# Mutating a nanobody against UPF0125 protein EHM84_08790

The target is UPF0125 protein EHM84_08790 from Gammaproteobacteria.

Target sequence (possibly a single domain): MERPDASRSFVRVVYALPDRQEIVDVAAEPDMSVATAVERSGLVKRFPEIATRPLACAIFGQPAALARKVRPGDRVEILRPLSIDPKEQRRQAAARSRARPKAQ

Starting nanobody, numbered sequentially along the chain: QLQLQESGPGLVKPSETLSLTCTVSGGSVSRSLYAWGWIRQPPGKGLEWIGDIVVGIITKYNPSLENRVTISVDTSKNQFSLKLSSVTAADTAVYYCARRSIATVNPLDFDVRGQGTLVTVSS

Computed backbone of the complex, before any changes:
Amino acid sequence: MERPDASRSFVRVVYALPDRQEIVDVAAEPDMSVATAVERSGLVKRFPEIATRPLACAIFGQPAALARKVRPGDRVEILRPLSIDPKEQRRQAAARSRARPKAQ
Amino acid sequence: QLQLQESGPGLVKPSETLSLTCTVSGGSVSRSLYAWGWIRQPPGKGLEWIGDIVVGIITKYNPSLENRVTISVDTSKNQFSLKLSSVTAADTAVYYCARRSIATVNPLDFDVRGQGTLVTVSS
Repeated sequence: MERPDASRSFVRVVYALPDRQEIVDVAAEPDMSVATAVERSGLVKRFPEIATRPLACAIFGQPAALARKVRPGDRVEILRPLSIDPKEQRRQAAARSRARPKAQ
Repeated sequence: QLQLQESGPGLVKPSETLSLTCTVSGGSVSRSLYAWGWIRQPPGKGLEWIGDIVVGIITKYNPSLENRVTISVDTSKNQFSLKLSSVTAADTAVYYCARRSIATVNPLDFDVRGQGTLVTVSS
């Protein structure tokens, strides 16, 4: 477990993109849930594809329910349904006509 | 606290467009983790999902109705609306507006629902 310090006044919300990670620190509050941290991060509005599927999250790599309470210093990951190798992505993009918002 | 209220005509003629508005109070339709939608219950039958919208992001419709349904939002009035075109007697039902978390997979798994309004399709 990470140790308390001044930077642990926040919960870190992360969304991995093909070329970078988007990271937003959200002020920690008592009884704050994963859902509240994700909403306050603004990441769903910035990346609308997140709302095209059921929202799934993890804390330090372990699946976390949206109702689960977060603590200062937690790292909340917004999960992507398809983690495709960039080389495989190029092949699929050349052939792709069947991807749909609900189909994964 | 959060409340949803349906409004609109209770009687619609066959072939015309059913139009309903849901007024949201005690919260904003613009919340990013919620879908705002319409469900209906025909007489003697179960609930049927019509569609829902995550404002500014995505709208989804029941495939059986998608050719006839439009859901829209007026964020300035904190309202969302349903239009169902070319109605028949089969569209007679109690119509509800509802809110659903985008974490749920079942479109009928709403956490807040209006009281419902009966719409009758009749000559």

All structures and effects on binding here are a prediction model's best guesses, not measurements.

## A103F

The first candidate mutates A103 in the binder's CDR3. The starting design has no reliable pose on the target, so the alanine's contacts are unknown. In silico, affinity declines relative to the parent sequence. The variant cannot be placed reliably either, leaving the decline unexplained.

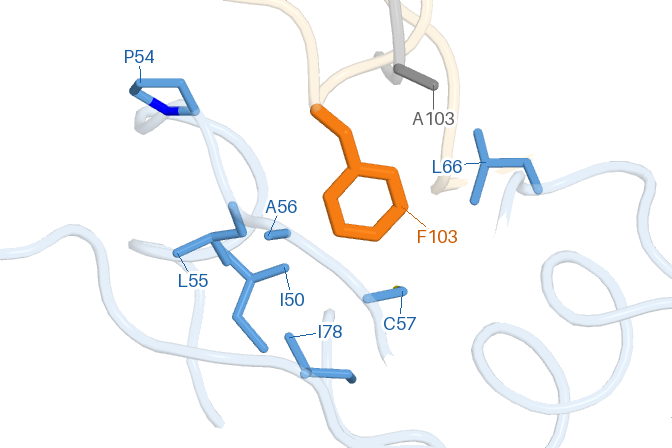
A103F, with the old side chain in gray, the new one in orange and target residues, including P54, L55 and L66, in blue. In every panel, a dashed line is a polar contact in that particular model; some don't hold up in repeat predictions, and the text doesn't count them.

## I57E

This mutation puts an acid in place of CDR2 residue I57, whose partners are likewise unknown. Predicted binding is reduced. The pose stays uncertain, so no contact accounts for the loss.

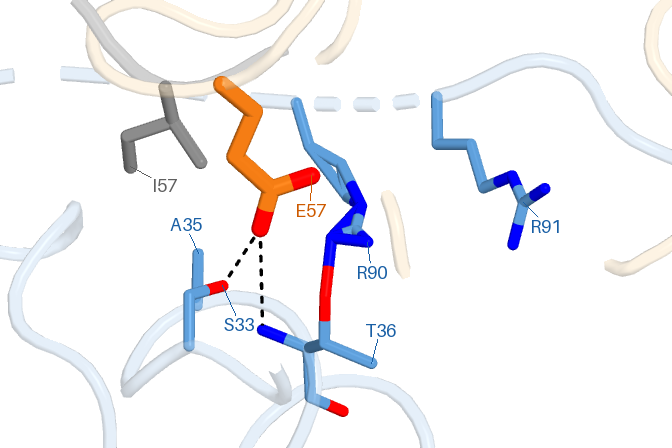
I57E near target residues including A35, R90 and R91, with the old binder laid onto the new pose.

## A103I

The binder's A103, still without assignable contacts, becomes a branched isoleucine. If we introduce A103I, the prediction is looser binding. No dependable pose emerges, although the two losses here suggest that larger hydrophobic side chains fit poorly.

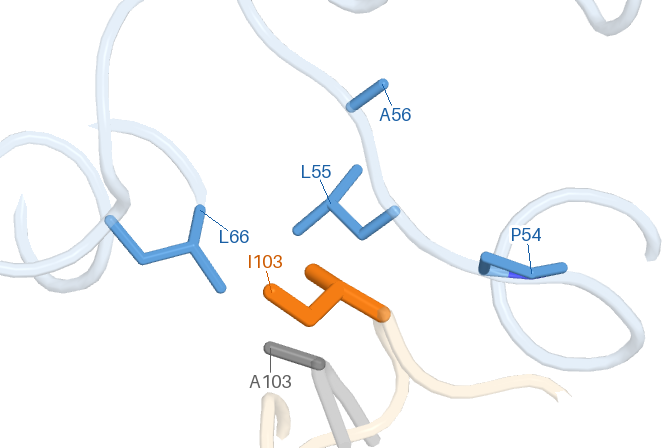
A103I with target residues P54, L55, A56 and L66.

## I57R

This candidate puts a positive charge at the binder's still unplaced I57. For I57R, the model expects binding to fall. The pose remains unresolved, but with both charges faring worse, the position may prefer a nonpolar residue.

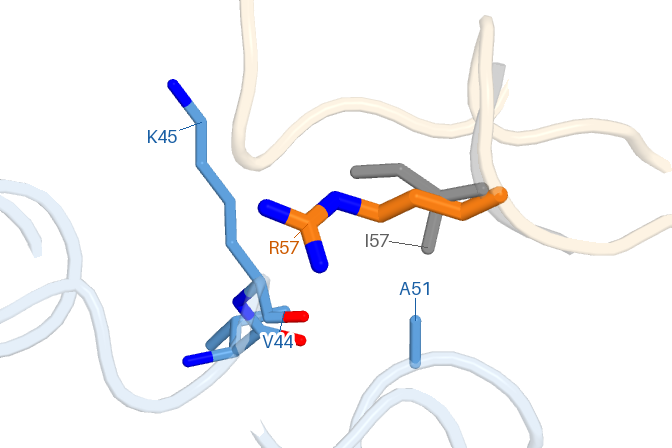
I57R with target residues V44, K45 and A51, the old binder overlaid on the new pose.

## G56E

CDR2 residue G56, with no side chain and no known contacts, becomes glutamate. The variant is predicted to bind the target better, and it becomes the parent sequence. The binder now has a credible pose, in which E56 grazes target K45. A negative charge near that lysine may help, as may a less flexible loop, but so light a contact settles neither explanation.

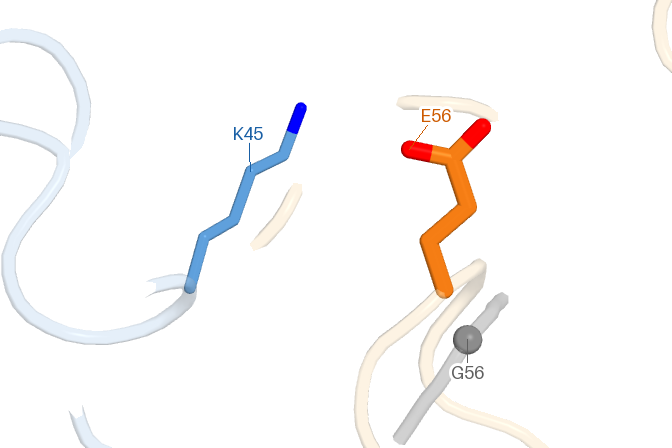
G56E with target residue K45.

## S32Y

In CDR1, S32 makes a backbone hydrogen bond to target E39. If S32Y is engineered in, the target is expected to find the binder a looser partner. Y32 keeps that bond, adds one to the backbone of target E39 and lies against target E39 and V44. The pose also shifts, so accommodating the ring may cost more than its contacts return.

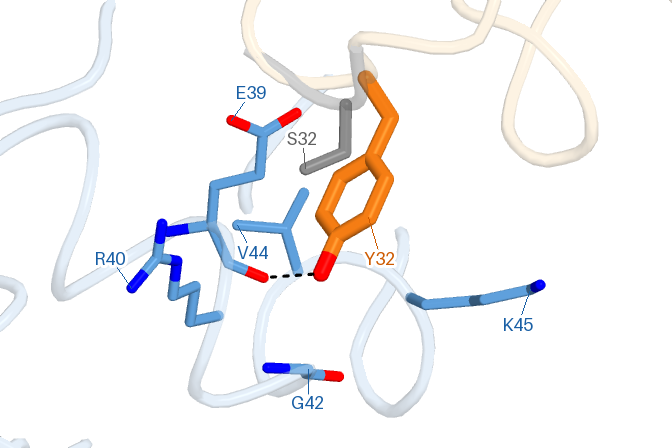
S32Y near target residues including E39, V44 and K45, with the old binder laid onto the new pose.

## R31N

CDR1 residue R31 rests against target E39 and forms a salt bridge with it. The R31N variant's computed affinity drops below that of the parent sequence, and its pose becomes uncertain. A short, neutral asparagine probably cannot replace arginine's reach and charge beside this acidic helix residue.

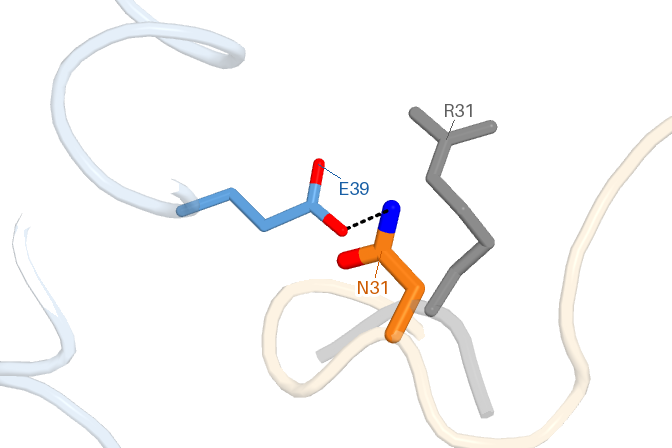
R31N with target residue E39.

## S101N

In CDR3, S101 only brushes target L66. After S101N, modelled binding is reduced. N101 makes the same faint contact, so the contacts do not explain the difference.

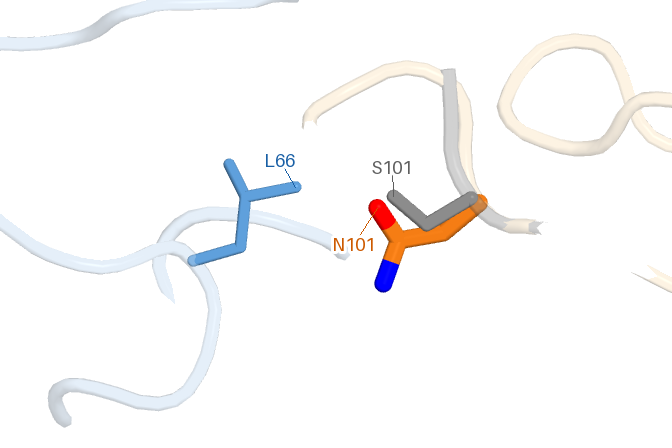
S101N with target residue L66, the old binder overlaid on the new pose.

## V105M

CDR3 residue V105 packs against P54 in a target loop. With V105M, what we see in the model is looser binding. The binder no longer has a well-defined placement. Compact valine may sit on the proline ring more readily than long, flexible methionine does.

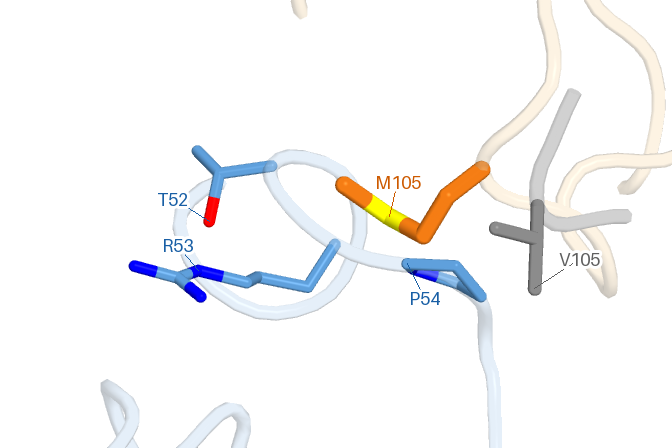
V105M with target residues T52, R53 and P54, the variant laid onto the earlier design's pose.

## T104L

T104 in CDR3 makes marginal contact with target P54. For T104L, binding is expected to fall. The variant lacks a reliable pose, perhaps because this part of the loop cannot accommodate the larger leucine.

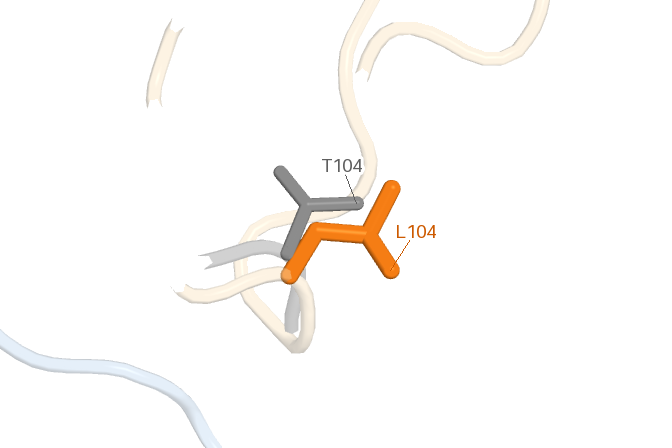
T104L, with no target residue close enough to be drawn.

## I102T

CDR3 residue I102 packs against target L55, and the two share a backbone-to-backbone hydrogen bond. The I102T variant is predicted to bind far worse. It cannot be placed with any confidence. Threonine has the same backbone groups, so the likely cause is its smaller, more polar side chain: hydrophobic packing may be what holds the backbones together.

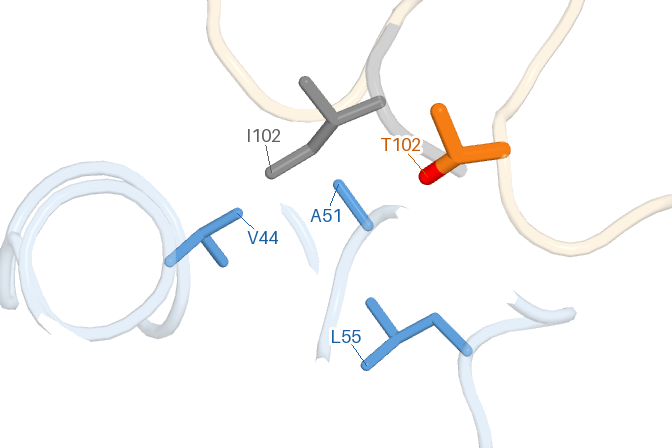
I102T with target residues V44, A51 and L55.

## S101Y

This candidate puts an aromatic ring at the binder's S101, which lightly touches target L66. With S101Y built in, the nanobody is a looser partner in the prediction. Its pose is no longer clear. Since asparagine also loses here, the position probably suits a small residue.

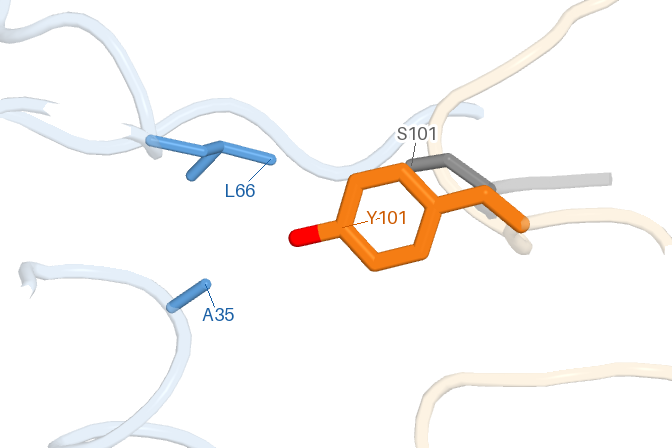
S101Y with target residues A35 and L66.

## L108Y

CDR3 residue L108 has no consistent contact with the target. In silico, the L108Y variant's affinity declines relative to the parent sequence. Y108 finds no regular partner either, so any effect is presumably indirect, perhaps through the shape of the loop.

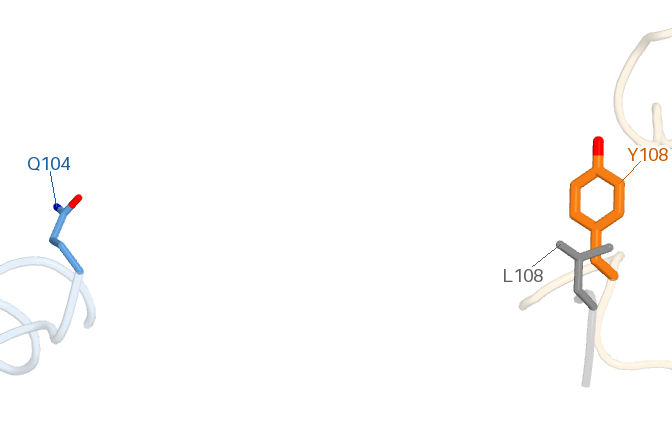
L108Y with target residue Q104.

## S32K

The binder's S32, hydrogen-bonded through its backbone to target E39, now becomes lysine. Predicted binding after S32K is reduced. K32 keeps the backbone bond but gains no salt bridge, and the pose moves. As with tyrosine, a larger side chain may disturb how the binder sits.

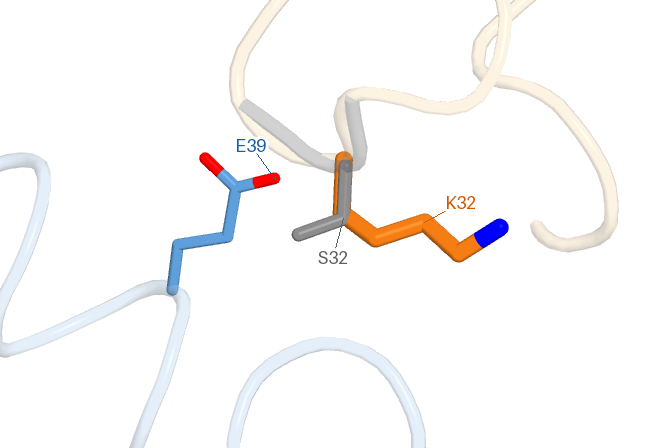
S32K with target residue E39, the old binder overlaid on the new pose.

## T104A

This mutation trims the binder's T104, which just reaches target P54. If we introduce T104A, the model shows tighter binding, and the mutation joins G56E in the parent sequence. A104 still only skims the proline, but the pose changes. Given the loss with leucine, a small side chain may let CDR3 settle more favorably.

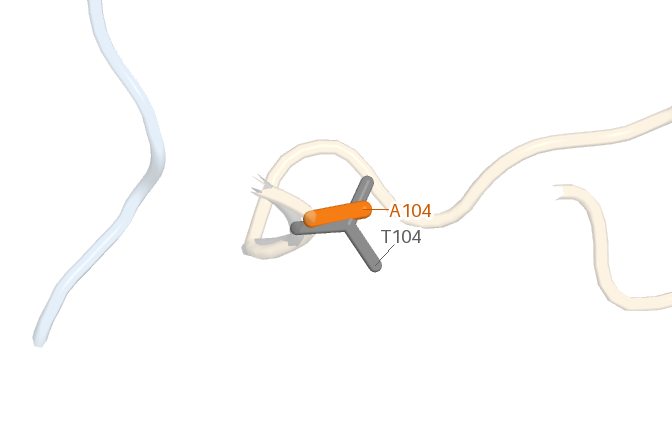
T104A with the old binder laid onto the new pose and no target residue near enough to draw.

## E56D

In the current parent sequence, the binder's E56 forms a salt bridge with target K45. Aspartate keeps the charge on a shorter side chain. For E56D, the model expects binding to hold, and the parent sequence keeps E56. The pose shifts and D56 has no lasting target contact. The salt bridge itself therefore seems dispensable, and the benefit over glycine may come from general charge attraction or loop conformation.

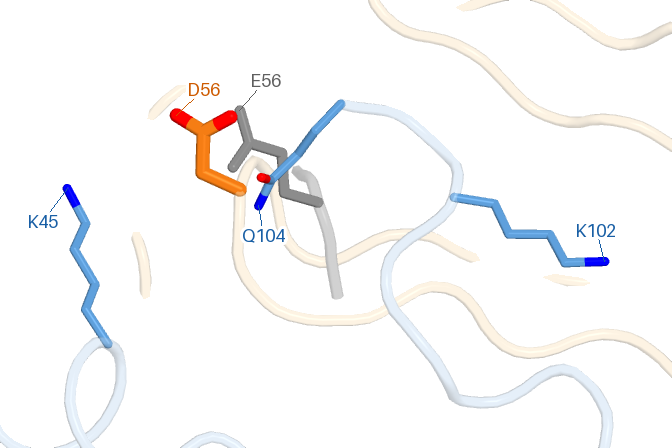
E56D with target residues K45, K102 and Q104.

## T59N

CDR2 residue T59 has no regular partner on the target. The T59N variant is predicted to bind about the same and is not carried forward. Although the pose moves, N59 also makes no consistent contact, which probably explains why this polar swap matters little.

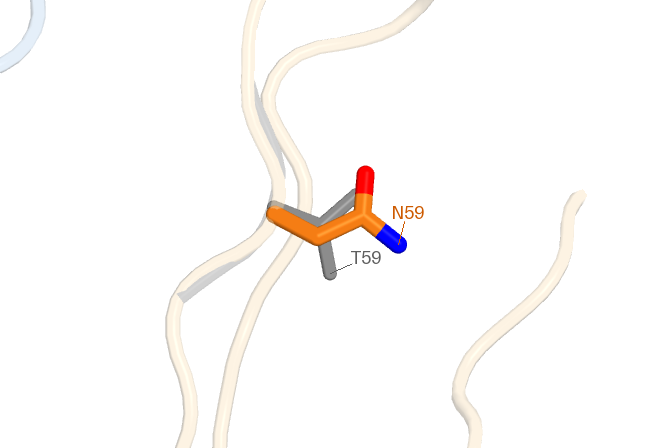
T59N with the old binder overlaid on the new pose and no target residue close enough to show.

## I57V

The binder's I57 now lies against V44, K45 and P48 on a helical part of the target. If I57V is engineered in, the target is expected to find it a tighter partner, and this candidate becomes the parent sequence. V57 packs against the same residues in a shifted pose. Valine stays nonpolar and branched, unlike the charged replacements tried on the starting design, and its smaller size may fit this patch better.

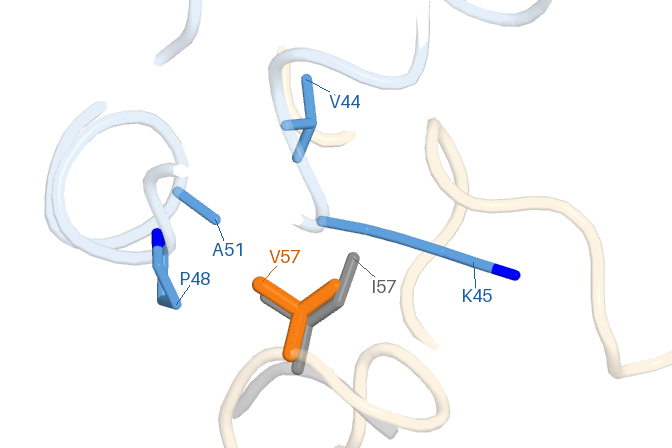
I57V with target residues V44, K45, P48 and A51.

## G56E, I57V and T104A together

The best design carries these three mutations. It is predicted to bind far better than the starting nanobody, with moderate confidence in the modelled interface.

Final sequence: QLQLQESGPGLVKPSETLSLTCTVSGGSVSRSLYAWGWIRQPPGKGLEWIGDIVVEVITKYNPSLENRVTISVDTSKNQFSLKLSSVTAADTAVYYCARRSIAAVNPLDFDVRGQGTLVTVSS

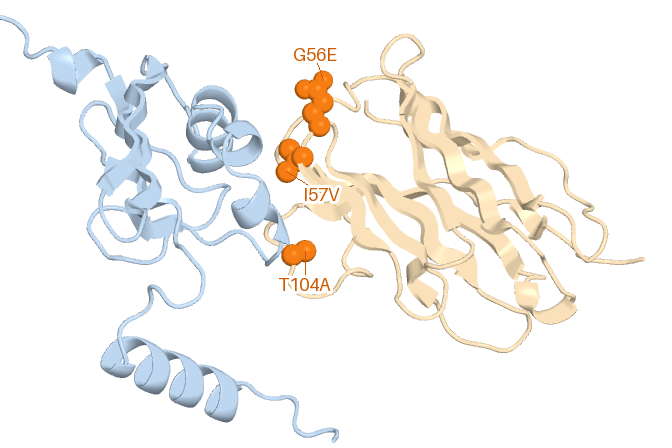
The whole final complex, with the target in pale blue, the binder in pale orange and the G56E, I57V and T104A side chains as orange spheres.

## What this target wants from a binder

On the target's loops, the predictions favor hydrophobic contacts from a compact CDR3. Binder I102, whose mutation causes the largest predicted loss, packs and pairs backbones with target L55. Binder A103 lies against target L55 and L66, and binder V105 against target P54. Small residues do best alongside them, with serine at 101 and alanine at 104.

On the target's helices, the predictions favor a mix of charge pairing and nonpolar packing. Target E39 takes a salt bridge from binder R31 and a backbone hydrogen bond from binder S32. The patch around target K45 suits an acid at binder position 56 and valine at 57. Other modelled contacts remain untested by mutation: binder L33 on target A35, V38 and E39, binder I58 on target T52, and a hydrogen bond from binder K60 to the backbone of target A51.

The predictions argue against making binder position 102 polar, removing the arginine at 31, charging 57 or placing tyrosine at 108. They also disfavor added bulk at binder positions 32, 101, 103, 104 and 105, where every larger side chain tried lowers predicted binding.